# Shaping a minibinder against bacterial RsfS

Target, the ribosomal silencing factor RsfS: MVETLEHIKNICELLDRKKGNDILVLDIRKLSSISDYFVIVSADSERGVKSLAENLVKDLKKKLKIKVRIDGLNDGRWVLIDSGDVITHIFHSDTRKVYDLESLWFEAKKVNPL

Starting minibinder, 92 residues: SNAIEEALEDLIKKANNPYGLVIADTVLAQYRRVVKKAAEEDEEEDEEEVEEDIEKIAKSIDKFAEPFEKNGGDPEFVEAFEKLAEALRELQ

This is the structural model for those sequences.
């Protein structure tokens, strides 16, 4: 959807401005039962992960008035932000390599929102 | 559908947090893809490739089990994921 793709673009632009690393967008609409897109990003520290997550949640709630569900914020190694059609995964860079979530979704189309 | 698929669908229904939902959904999506690949006329599929895909899914479940619990996952879900990984390996 065009509206959803603009939502993803806004997420990715914020994550990029806030120094998120290796931003990846996966189109999972044909495969997933729970979401249309994954956004995957990493930071090099737990504080960096928390900062990305807090900035994104604030932006989604305040500017776009979207309700979000969050998990993992206190640990700062894998934060999940569910904003409806899009789930954003913010990983510590080491944790991203361990889970290798994007490899599990290898048939998903990669989207370039920027 | 089979018992593995039903267990995964049940986990999706029971999940109260994004971790449980994402993990169960990821495993279900990959399992369905592998089953579909295996069921296609076999003319283009290598049985070894299907077995490798199943093991990859089982290994992914193993990787998620401990961190899932640490990230707020219910121990009941950890046990369910471990049993799913075991069941996947027994298909081989």
């Amino acid at each position: 959807m065009v509206e959803t793709l603009e939502h993803i673009k806004n997420i990715c632009e914020l994550l990029d401005r806030k120094k998120g690393n290796d931003i990846l967008v996966l189109d999972i609409r044909k495969l997933s039962s729970i979401s249309d897109y994954f956004v995957i990003v990493s930071a090099d520290s737990e504080r960096g992960v928390k900062s990305l997550a807090e900035n994104l949640v604030k932006d989604l709630k305040k500017k776009l008035k979207i309700k979000v569900r969050i998990d993992g914020l206190n640990d700062g190694r894998w934060v999940l932000i569910d904003s409806g059609d899009v789930i954003t995964h913010i990983f510590h860079s080491d944790t991203r390599k361990v889970y290798d979530l994007e490899s599990l979704w290898f048939e998903a189309k990669k989207v370039n929102p920027l | 559908s089979n018992a593995i698929e039903e267990a995964l669908e049940d986990l999706i229904k029971k999940a109260n947090n994004p971790y449980g939902l994402v993990i169960a959904d990821t495993v279900l999506a990959q399992y369905r893809r592998v089953v579909k690949k295996a069921a296609e006329e076999d003319e283009e599929e290598d049985e070894e490739e299907v077995e490798e895909d199943i093991e990859k899914i089982a290994k992914s479940i193993d990787k998620f089990a401990e961190p899932f619990e640490k990230n707020g996952g219910d121990p009941e879900f950890v046990e369910a994921f471990e049993k799913l990984a075991e069941a996947l390996r027994e298909l081989q």

The site on RsfS includes a strand surface bearing Trp78, Leu80 and Ile87, a helical stretch from Val98 to Trp105, and loops carrying Leu31 to Ile34 and Phe106 to Glu107. The binder lays helix 2 across this site, with helix 3 alongside at target Tyr99 and Leu104. Every structure and binding outcome here is computed, with no experimental measurement behind it.

Each design is compared with the parent sequence, meaning the best one so far. Replacements always refer to the binder.

## The ends of the contact helices

The first design makes P18L, near the start of helix 2, where Pro18 rests against target Asp71 and Leu80. Predicted binding is much stronger, and this becomes the parent sequence. Leu18 also reaches target Arg69, Ile70 and Asp82, and its backbone hydrogen-bonds to Asp71. Leucine probably helps both by covering more surface and by supplying the backbone NH that proline lacks.

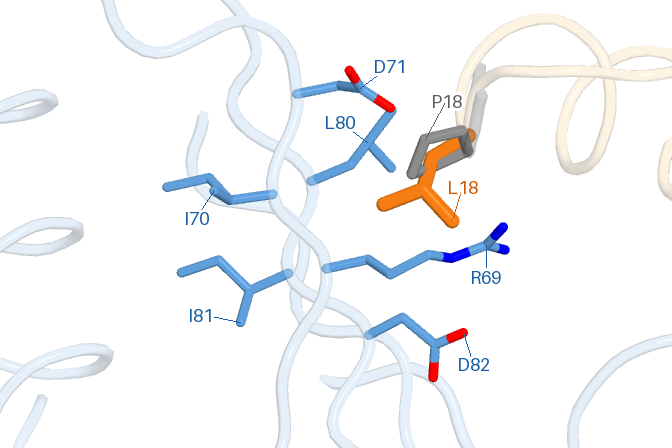
P18L beside target Arg69, Asp71, Leu80 and Asp82, with the old side chain gray, the new one orange and target residues blue. Only one of the repeated predictions is pictured each time, with dashes for its possible hydrogen bonds; the discussion ignores those that don't recur across predictions.

R33Q/I57S/F64M changes binder Arg33, which lies on target Phe106 and Glu107; Ile57, which has no steady contact; and Phe64, which meets target Trp78, Tyr99 and Leu104. Computed binding goes down, so the parent stays. Gln33 adds hydrogen bonds to the target backbone, but Met64 loses Leu104 and binder Pro67 leaves Tyr99. Poorer packing by helix 3 may outweigh the new bonds, though the replacements cannot be separated.

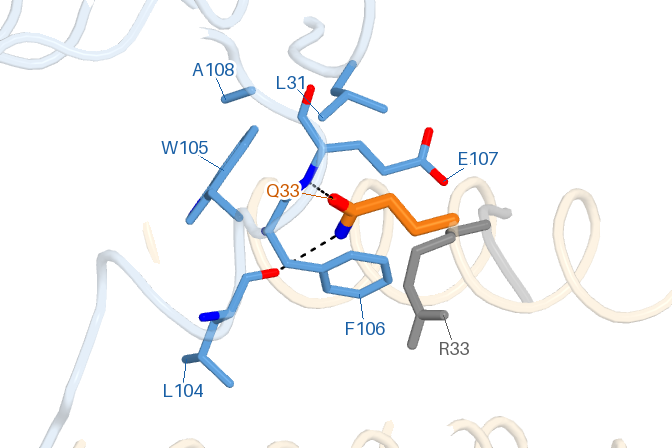
R33Q with target Leu31 and Leu104 through Ala108.

N71Q lengthens binder Asn71, which only grazes target Asp75 and Tyr99. Predicted binding is essentially unchanged, and the replacement is not kept. Gln71 does hydrogen-bond to Asp75, but a bond at the edge of the site may do little more than replace one to water.

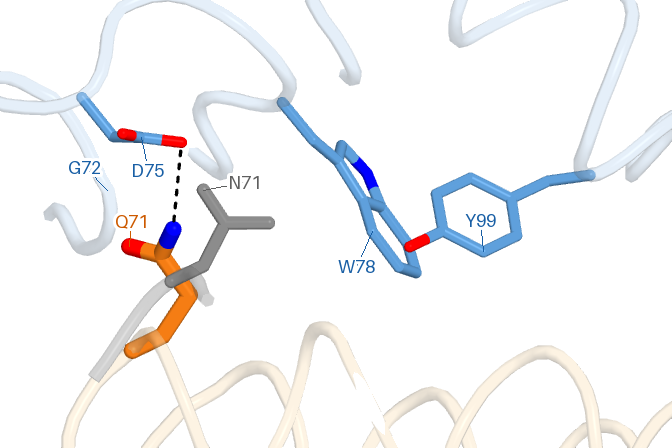
N71Q near target Asp75, Trp78 and Tyr99.

L18Y/R32T alters binder Leu18, on the target strands around Leu80, and binder Arg32, which hydrogen-bonds to target Ser33. Computed binding drops sharply and both are discarded. Tyr18 gains a hydrogen bond to target Asp82, while Thr32 has no steady partner and binder Val22 loses target Ile87. The ring may be too bulky to let the helix settle, or the lost arginine bond may matter.

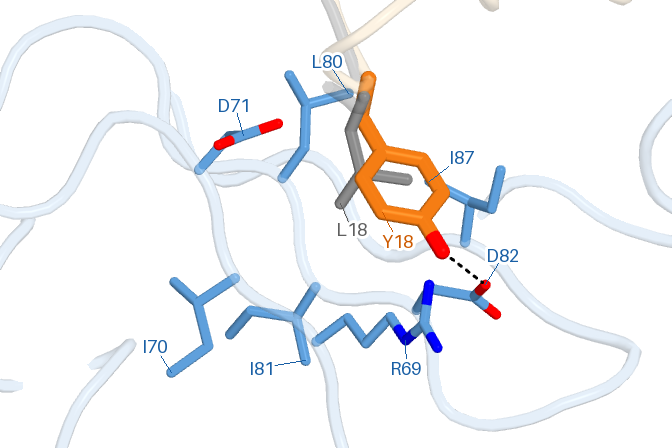
L18Y among target Arg69, Asp71, Leu80, Asp82 and Ile87.

## Helix 2 and its neighbours

In the parent sequence, Tyr19 touches target Asp71, Gly72, Trp78 and Leu80 and bonds to the Trp78 backbone. Binder Ala29 touches target Trp105, and Pro67 touches target Tyr99. With Y19M/A29V/P67H, predicted binding is stronger, and all three pass into the new parent.

Met19 covers less of the target, keeping Leu80 and bonding through its backbone to Asp71. Val29 spans target Leu31 and Trp105, while His67 lies against Trp78 and Tyr99 and hydrogen-bonds to the latter. Binder Asn71 also gains a bond to target Asp75. Fuller packing at 29 and 67, or removing a proline from helix 3, could explain the gain, but none is tested alone.

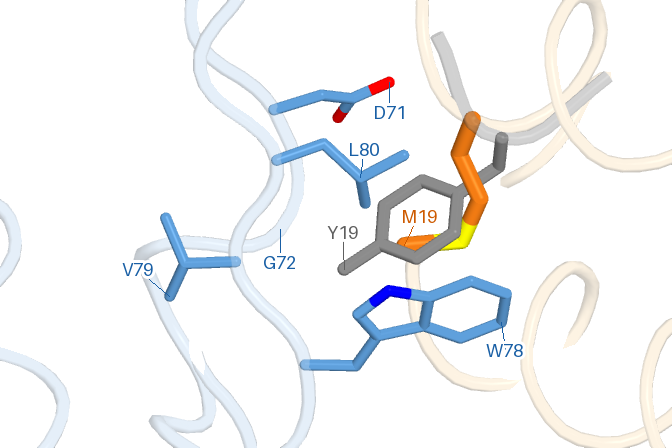
Y19M beside target Asp71, Gly72, Trp78 and Leu80.

V22N/Q30L replaces binder Val22, seated on target Leu80 and Ile87, and Gln30, which touches target Leu104 and hydrogen-bonds to its backbone. Predicted binding is far weaker, and the parent stands. No reliable bound arrangement emerges, so new contacts cannot be read. On chemical grounds, the design puts an amide on a hydrophobic patch and removes one from a polar partner, and either could be costly.

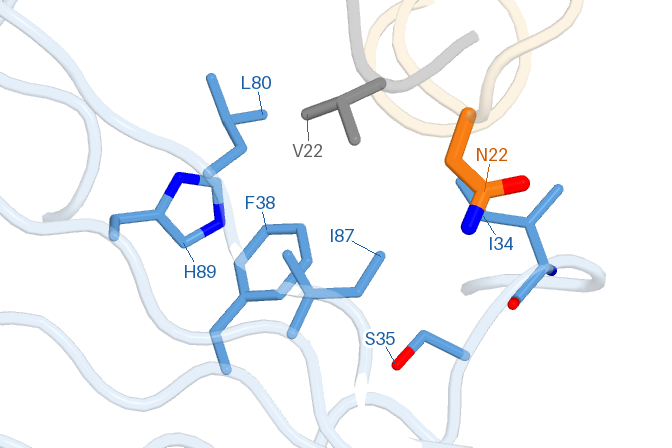
V22N, laid onto the parent's pose, near target Ile34, Phe38, Leu80, Ile87 and His89.

V22A/R33L trims the same valine on target Leu80 and Ile87 and replaces the arginine along target Phe106 and Glu107. Computed binding goes down, and neither is retained. Ala22 only brushes target Ile34 and Leu80, and Leu33 keeps Glu107 alone. Alanine probably underfills the patch, while leucine offers no polar group to the glutamate.

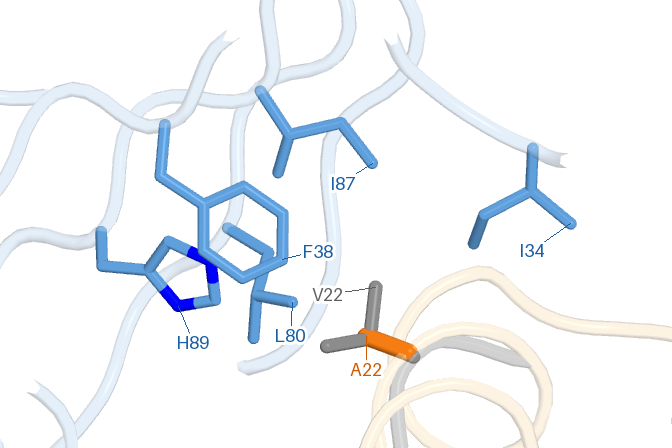
V22A facing target Ile34, Phe38, Leu80, Ile87 and His89.

I12Q acts on helix 1, where binder Ile12 makes only glancing contact with target Ile34. The result is weaker predicted binding, and isoleucine stays. Gln12 skims target Ser33 and Ile34, so the contacts do not explain the loss. Ile12 may help hold the binder's own helices together.

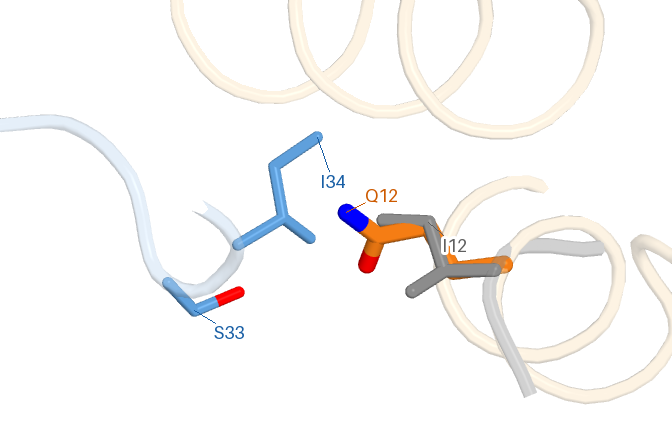
I12Q near target Ser33 and Ile34.

## Around the target's helical stretch

R33Q/K63E/F64H changes binder Arg33, on target Phe106 and Glu107, and two neighbours in helix 3. Lys63 touches target Val98 and Tyr99 and bonds to the Val98 backbone, while Phe64 contacts target Trp78, Tyr99 and Leu104. Computed binding falls steeply, leaving the parent in place.

Gln33 bonds to the Leu104 backbone, but Glu63 loses the Val98 bond and Tyr99 contact, and His64 loses Leu104. Binder Thr26 also gives up its hydrogen bond to target Trp105. Glutamate cannot donate to a backbone carbonyl, and histidine is more polar than phenylalanine, so both are plausible contributors.

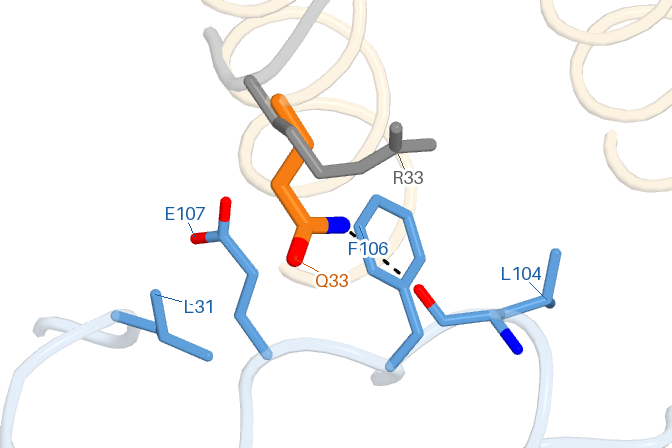
R33Q with target Leu31, Leu104, Phe106 and Glu107.

Q30L now comes alone, removing the binder amide that touches target Leu104 and bonds to its backbone. Predicted binding is weaker, and Gln30 remains. Leu30 still contacts Leu104 but cannot make that bond, which likely accounts for the loss even though binder Arg33 picks up a similar one. The decline is milder than with V22N/Q30L, suggesting that Asn22 does harm of its own.

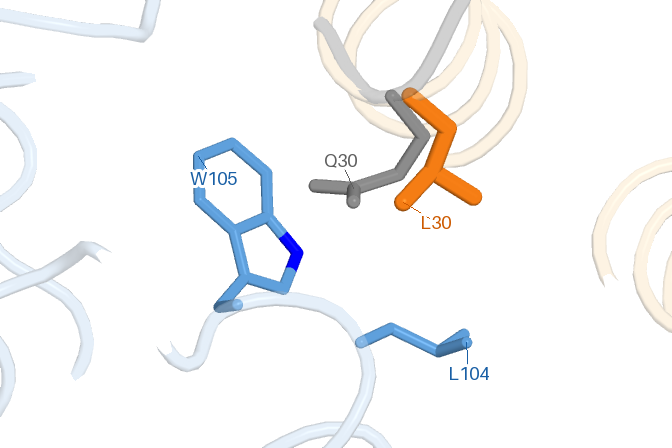
Q30L against target Leu104 and Trp105.

T26S/V29N concerns binder Thr26, which touches and hydrogen-bonds to target Trp105, and Val29, which spans Trp105 and target Leu31. Down goes computed binding, and the pair is dropped. Ser26 preserves both interactions, while Asn29 gives up Leu31 and bonds to the target Leu104 backbone. Binder Val22 also loses target Ile87. Having less hydrophobic surface around the tryptophan probably costs more than the new bond returns.

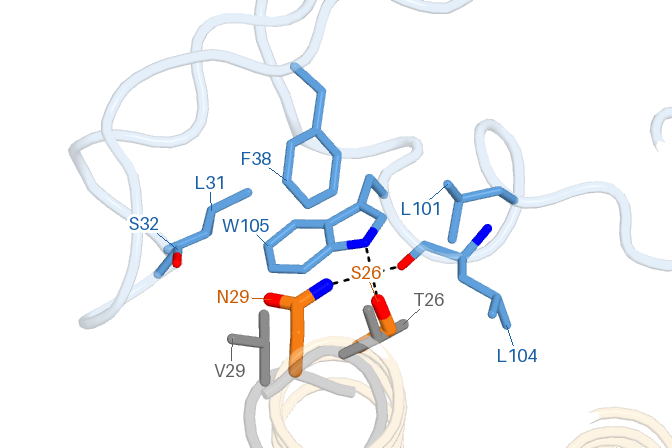
T26S and V29N around target Leu31, Leu104 and Trp105.

K63E/F64I returns to binder Lys63, bonded to the target Val98 backbone, and Phe64, on target Trp78, Tyr99 and Leu104. Predicted binding is much weaker, so the parent is unchanged. Glu63 keeps its packing but not the hydrogen bond, and Ile64 does not reach Leu104. The same losses accompany R33Q/K63E/F64H, which points to this pair as important without dividing the cost between them.

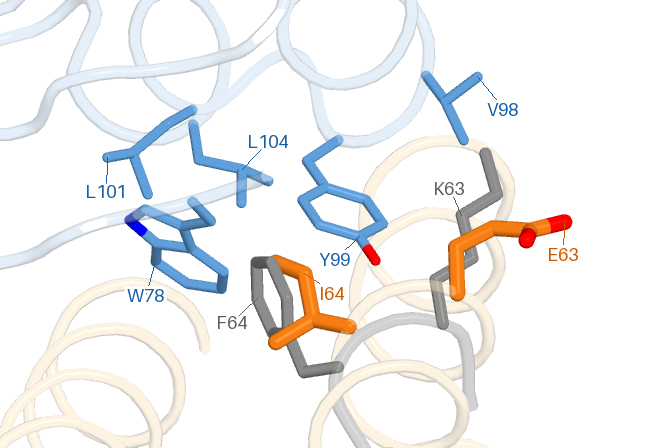
K63E and F64I beside target Trp78, Val98, Tyr99 and Leu104.

## The strand surface and the rim

N17S/L18F/V22I changes binder Asn17, a loop residue just skirting target Asp71, along with Leu18 and Val22, which share target Leu80 and reach Asp82 and Ile87 respectively. Computed binding goes down by a wide margin, and the design is set aside. Ser17 remains peripheral, Phe18 adds packing on target Asp71 and Ile87, and Ile22 keeps valine's partners. Farther along, binder Thr26 loses its bond to target Trp105. The added bulk may displace helix 2, consistent with the earlier Tyr18 design.

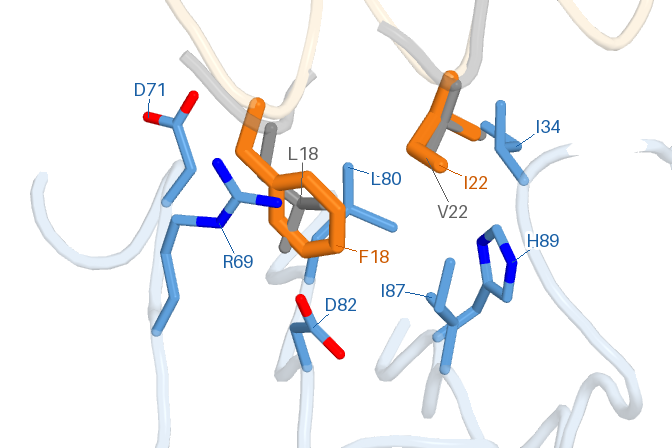
L18F and V22I over target Arg69, Asp71, Leu80, Asp82 and Ile87.

N17S/K36R pairs the same loop replacement, near target Asp71, with one at binder Lys36, which has no steady target contact. Predicted binding is stronger, and both join the parent sequence. Ser17 still hardly meets Asp71, whereas Arg36 forms a salt bridge with target Glu107. That bridge is the likelier cause, although it is not isolated. The result also suggests that the preceding design suffers from Phe18 or Ile22 rather than Ser17.

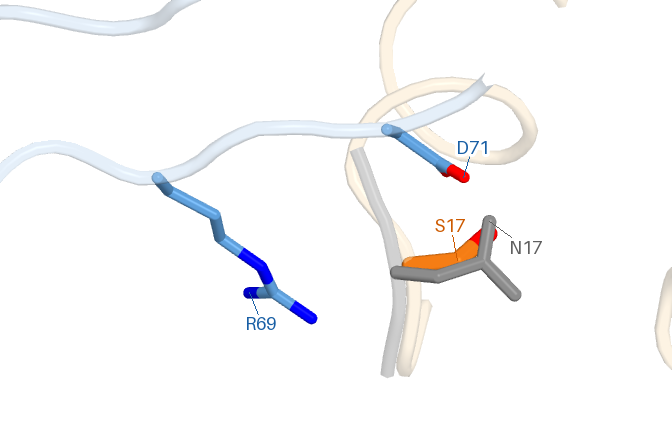
N17S near target Arg69 and Asp71.

K14N replaces a helix 1 lysine with no steady target partner. Computed binding stays about level, and Lys14 is kept. Asn14 finds no partner either, as suits a position outside the interface.

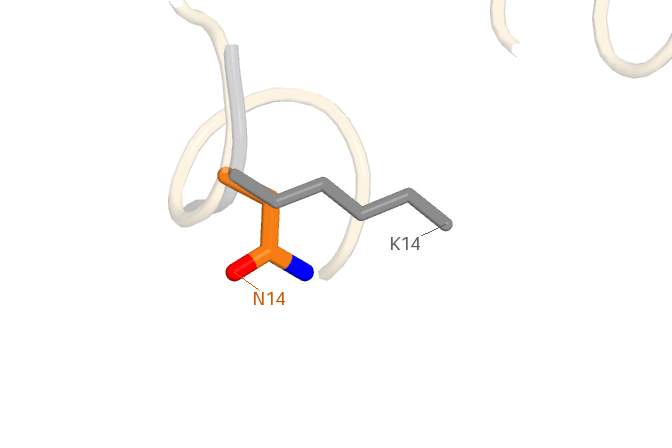
K14N, with no target residue close enough to be drawn.

R33H puts a ring in place of the binder arginine lying on target Phe106 and Glu107. There is no appreciable change in predicted binding, so the parent stays. His33 keeps both contacts and hydrogen-bonds to Glu107, while binder Gln30 loses its bond to the target Leu104 backbone. The gain and loss may cancel.

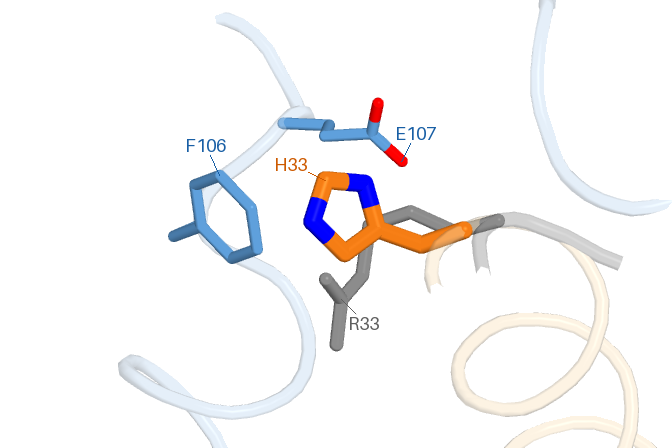
R33H against target Phe106 and Glu107.

L21Q/E43S/F64L changes binder Leu21, which rests on target Ile34; Glu43, a loop residue with no steady contact; and Phe64, on target Trp78, Tyr99 and Leu104. Computed binding declines, and none is adopted. Gln21 trades Ile34 for a hydrogen bond to target Arg69, Ser43 makes no steady contact, and Leu64 loses Leu104. Lost hydrophobic packing at 21, 64 or both is the likely reason.

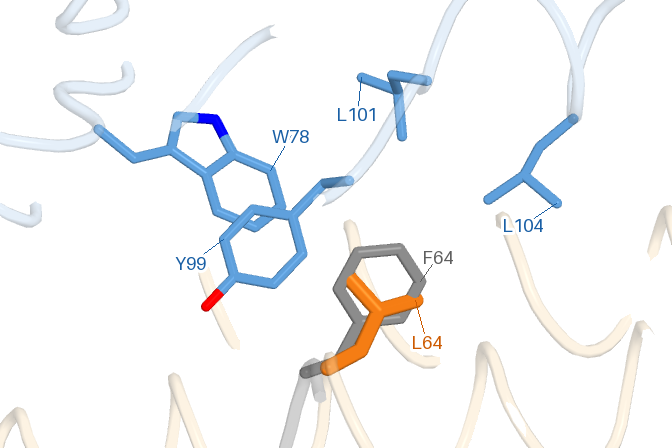
F64L among target Trp78, Tyr99, Leu101 and Leu104.

## What RsfS wants from a binder

The best design carries N17S/P18L/Y19M/A29V/K36R/P67H. Its predicted binding is far stronger than that of the starting sequence, and its interface is modelled with confidence.

Final sequence: SNAIEEALEDLIKKANSLMGLVIADTVLVQYRRVVRKAAEEDEEEDEEEVEEDIEKIAKSIDKFAEHFEKNGGDPEFVEAFEKLAEALRELQ

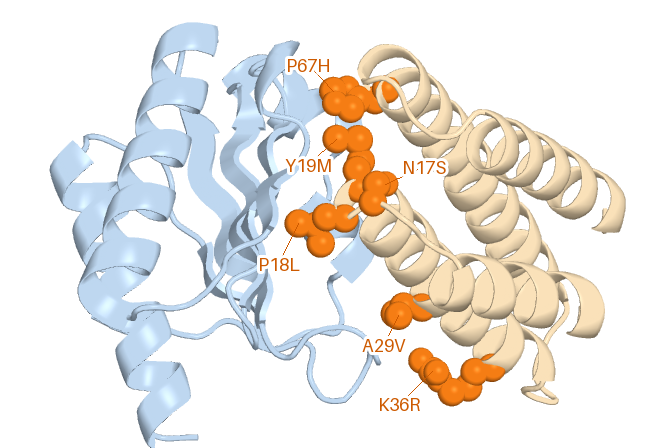
The whole final complex, with the target pale blue, the binder pale orange and side chains that differ from the start as orange spheres.

The predictions favor medium-sized aliphatic side chains on the target strands around Leu80 and Ile87. Binder Leu18 gives the clearest single gain, and Val22 sits beside it, with Met19 on Leu80 and Leu21 on target Ile34. Designs with aromatic rings at 18, or alanine, asparagine or isoleucine at 22, all have weaker predicted binding, though each carries other replacements.

Around target Leu104 and Trp105, the models favor packing combined with hydrogen bonds: binder Thr26 and Val29 at the tryptophan, and Gln30 bonded to the leucine's backbone. In helix 3, they favor a donor such as Lys63 for the target Val98 backbone, and His67 against Trp78 and Tyr99. Phe64 is the only residue tried at its position that spans target Trp78, Tyr99 and Leu104. At the rim, they favor Arg36 opposite target Glu107 and accept arginine or histidine at binder position 33.

The predictions argue against glutamate at 63 paired with loss of Phe64, against leucine at 30, and against making Ile12 polar despite its slight contact. Trading hydrophobic packing for an extra hydrogen bond repeatedly accompanies weaker computed binding here.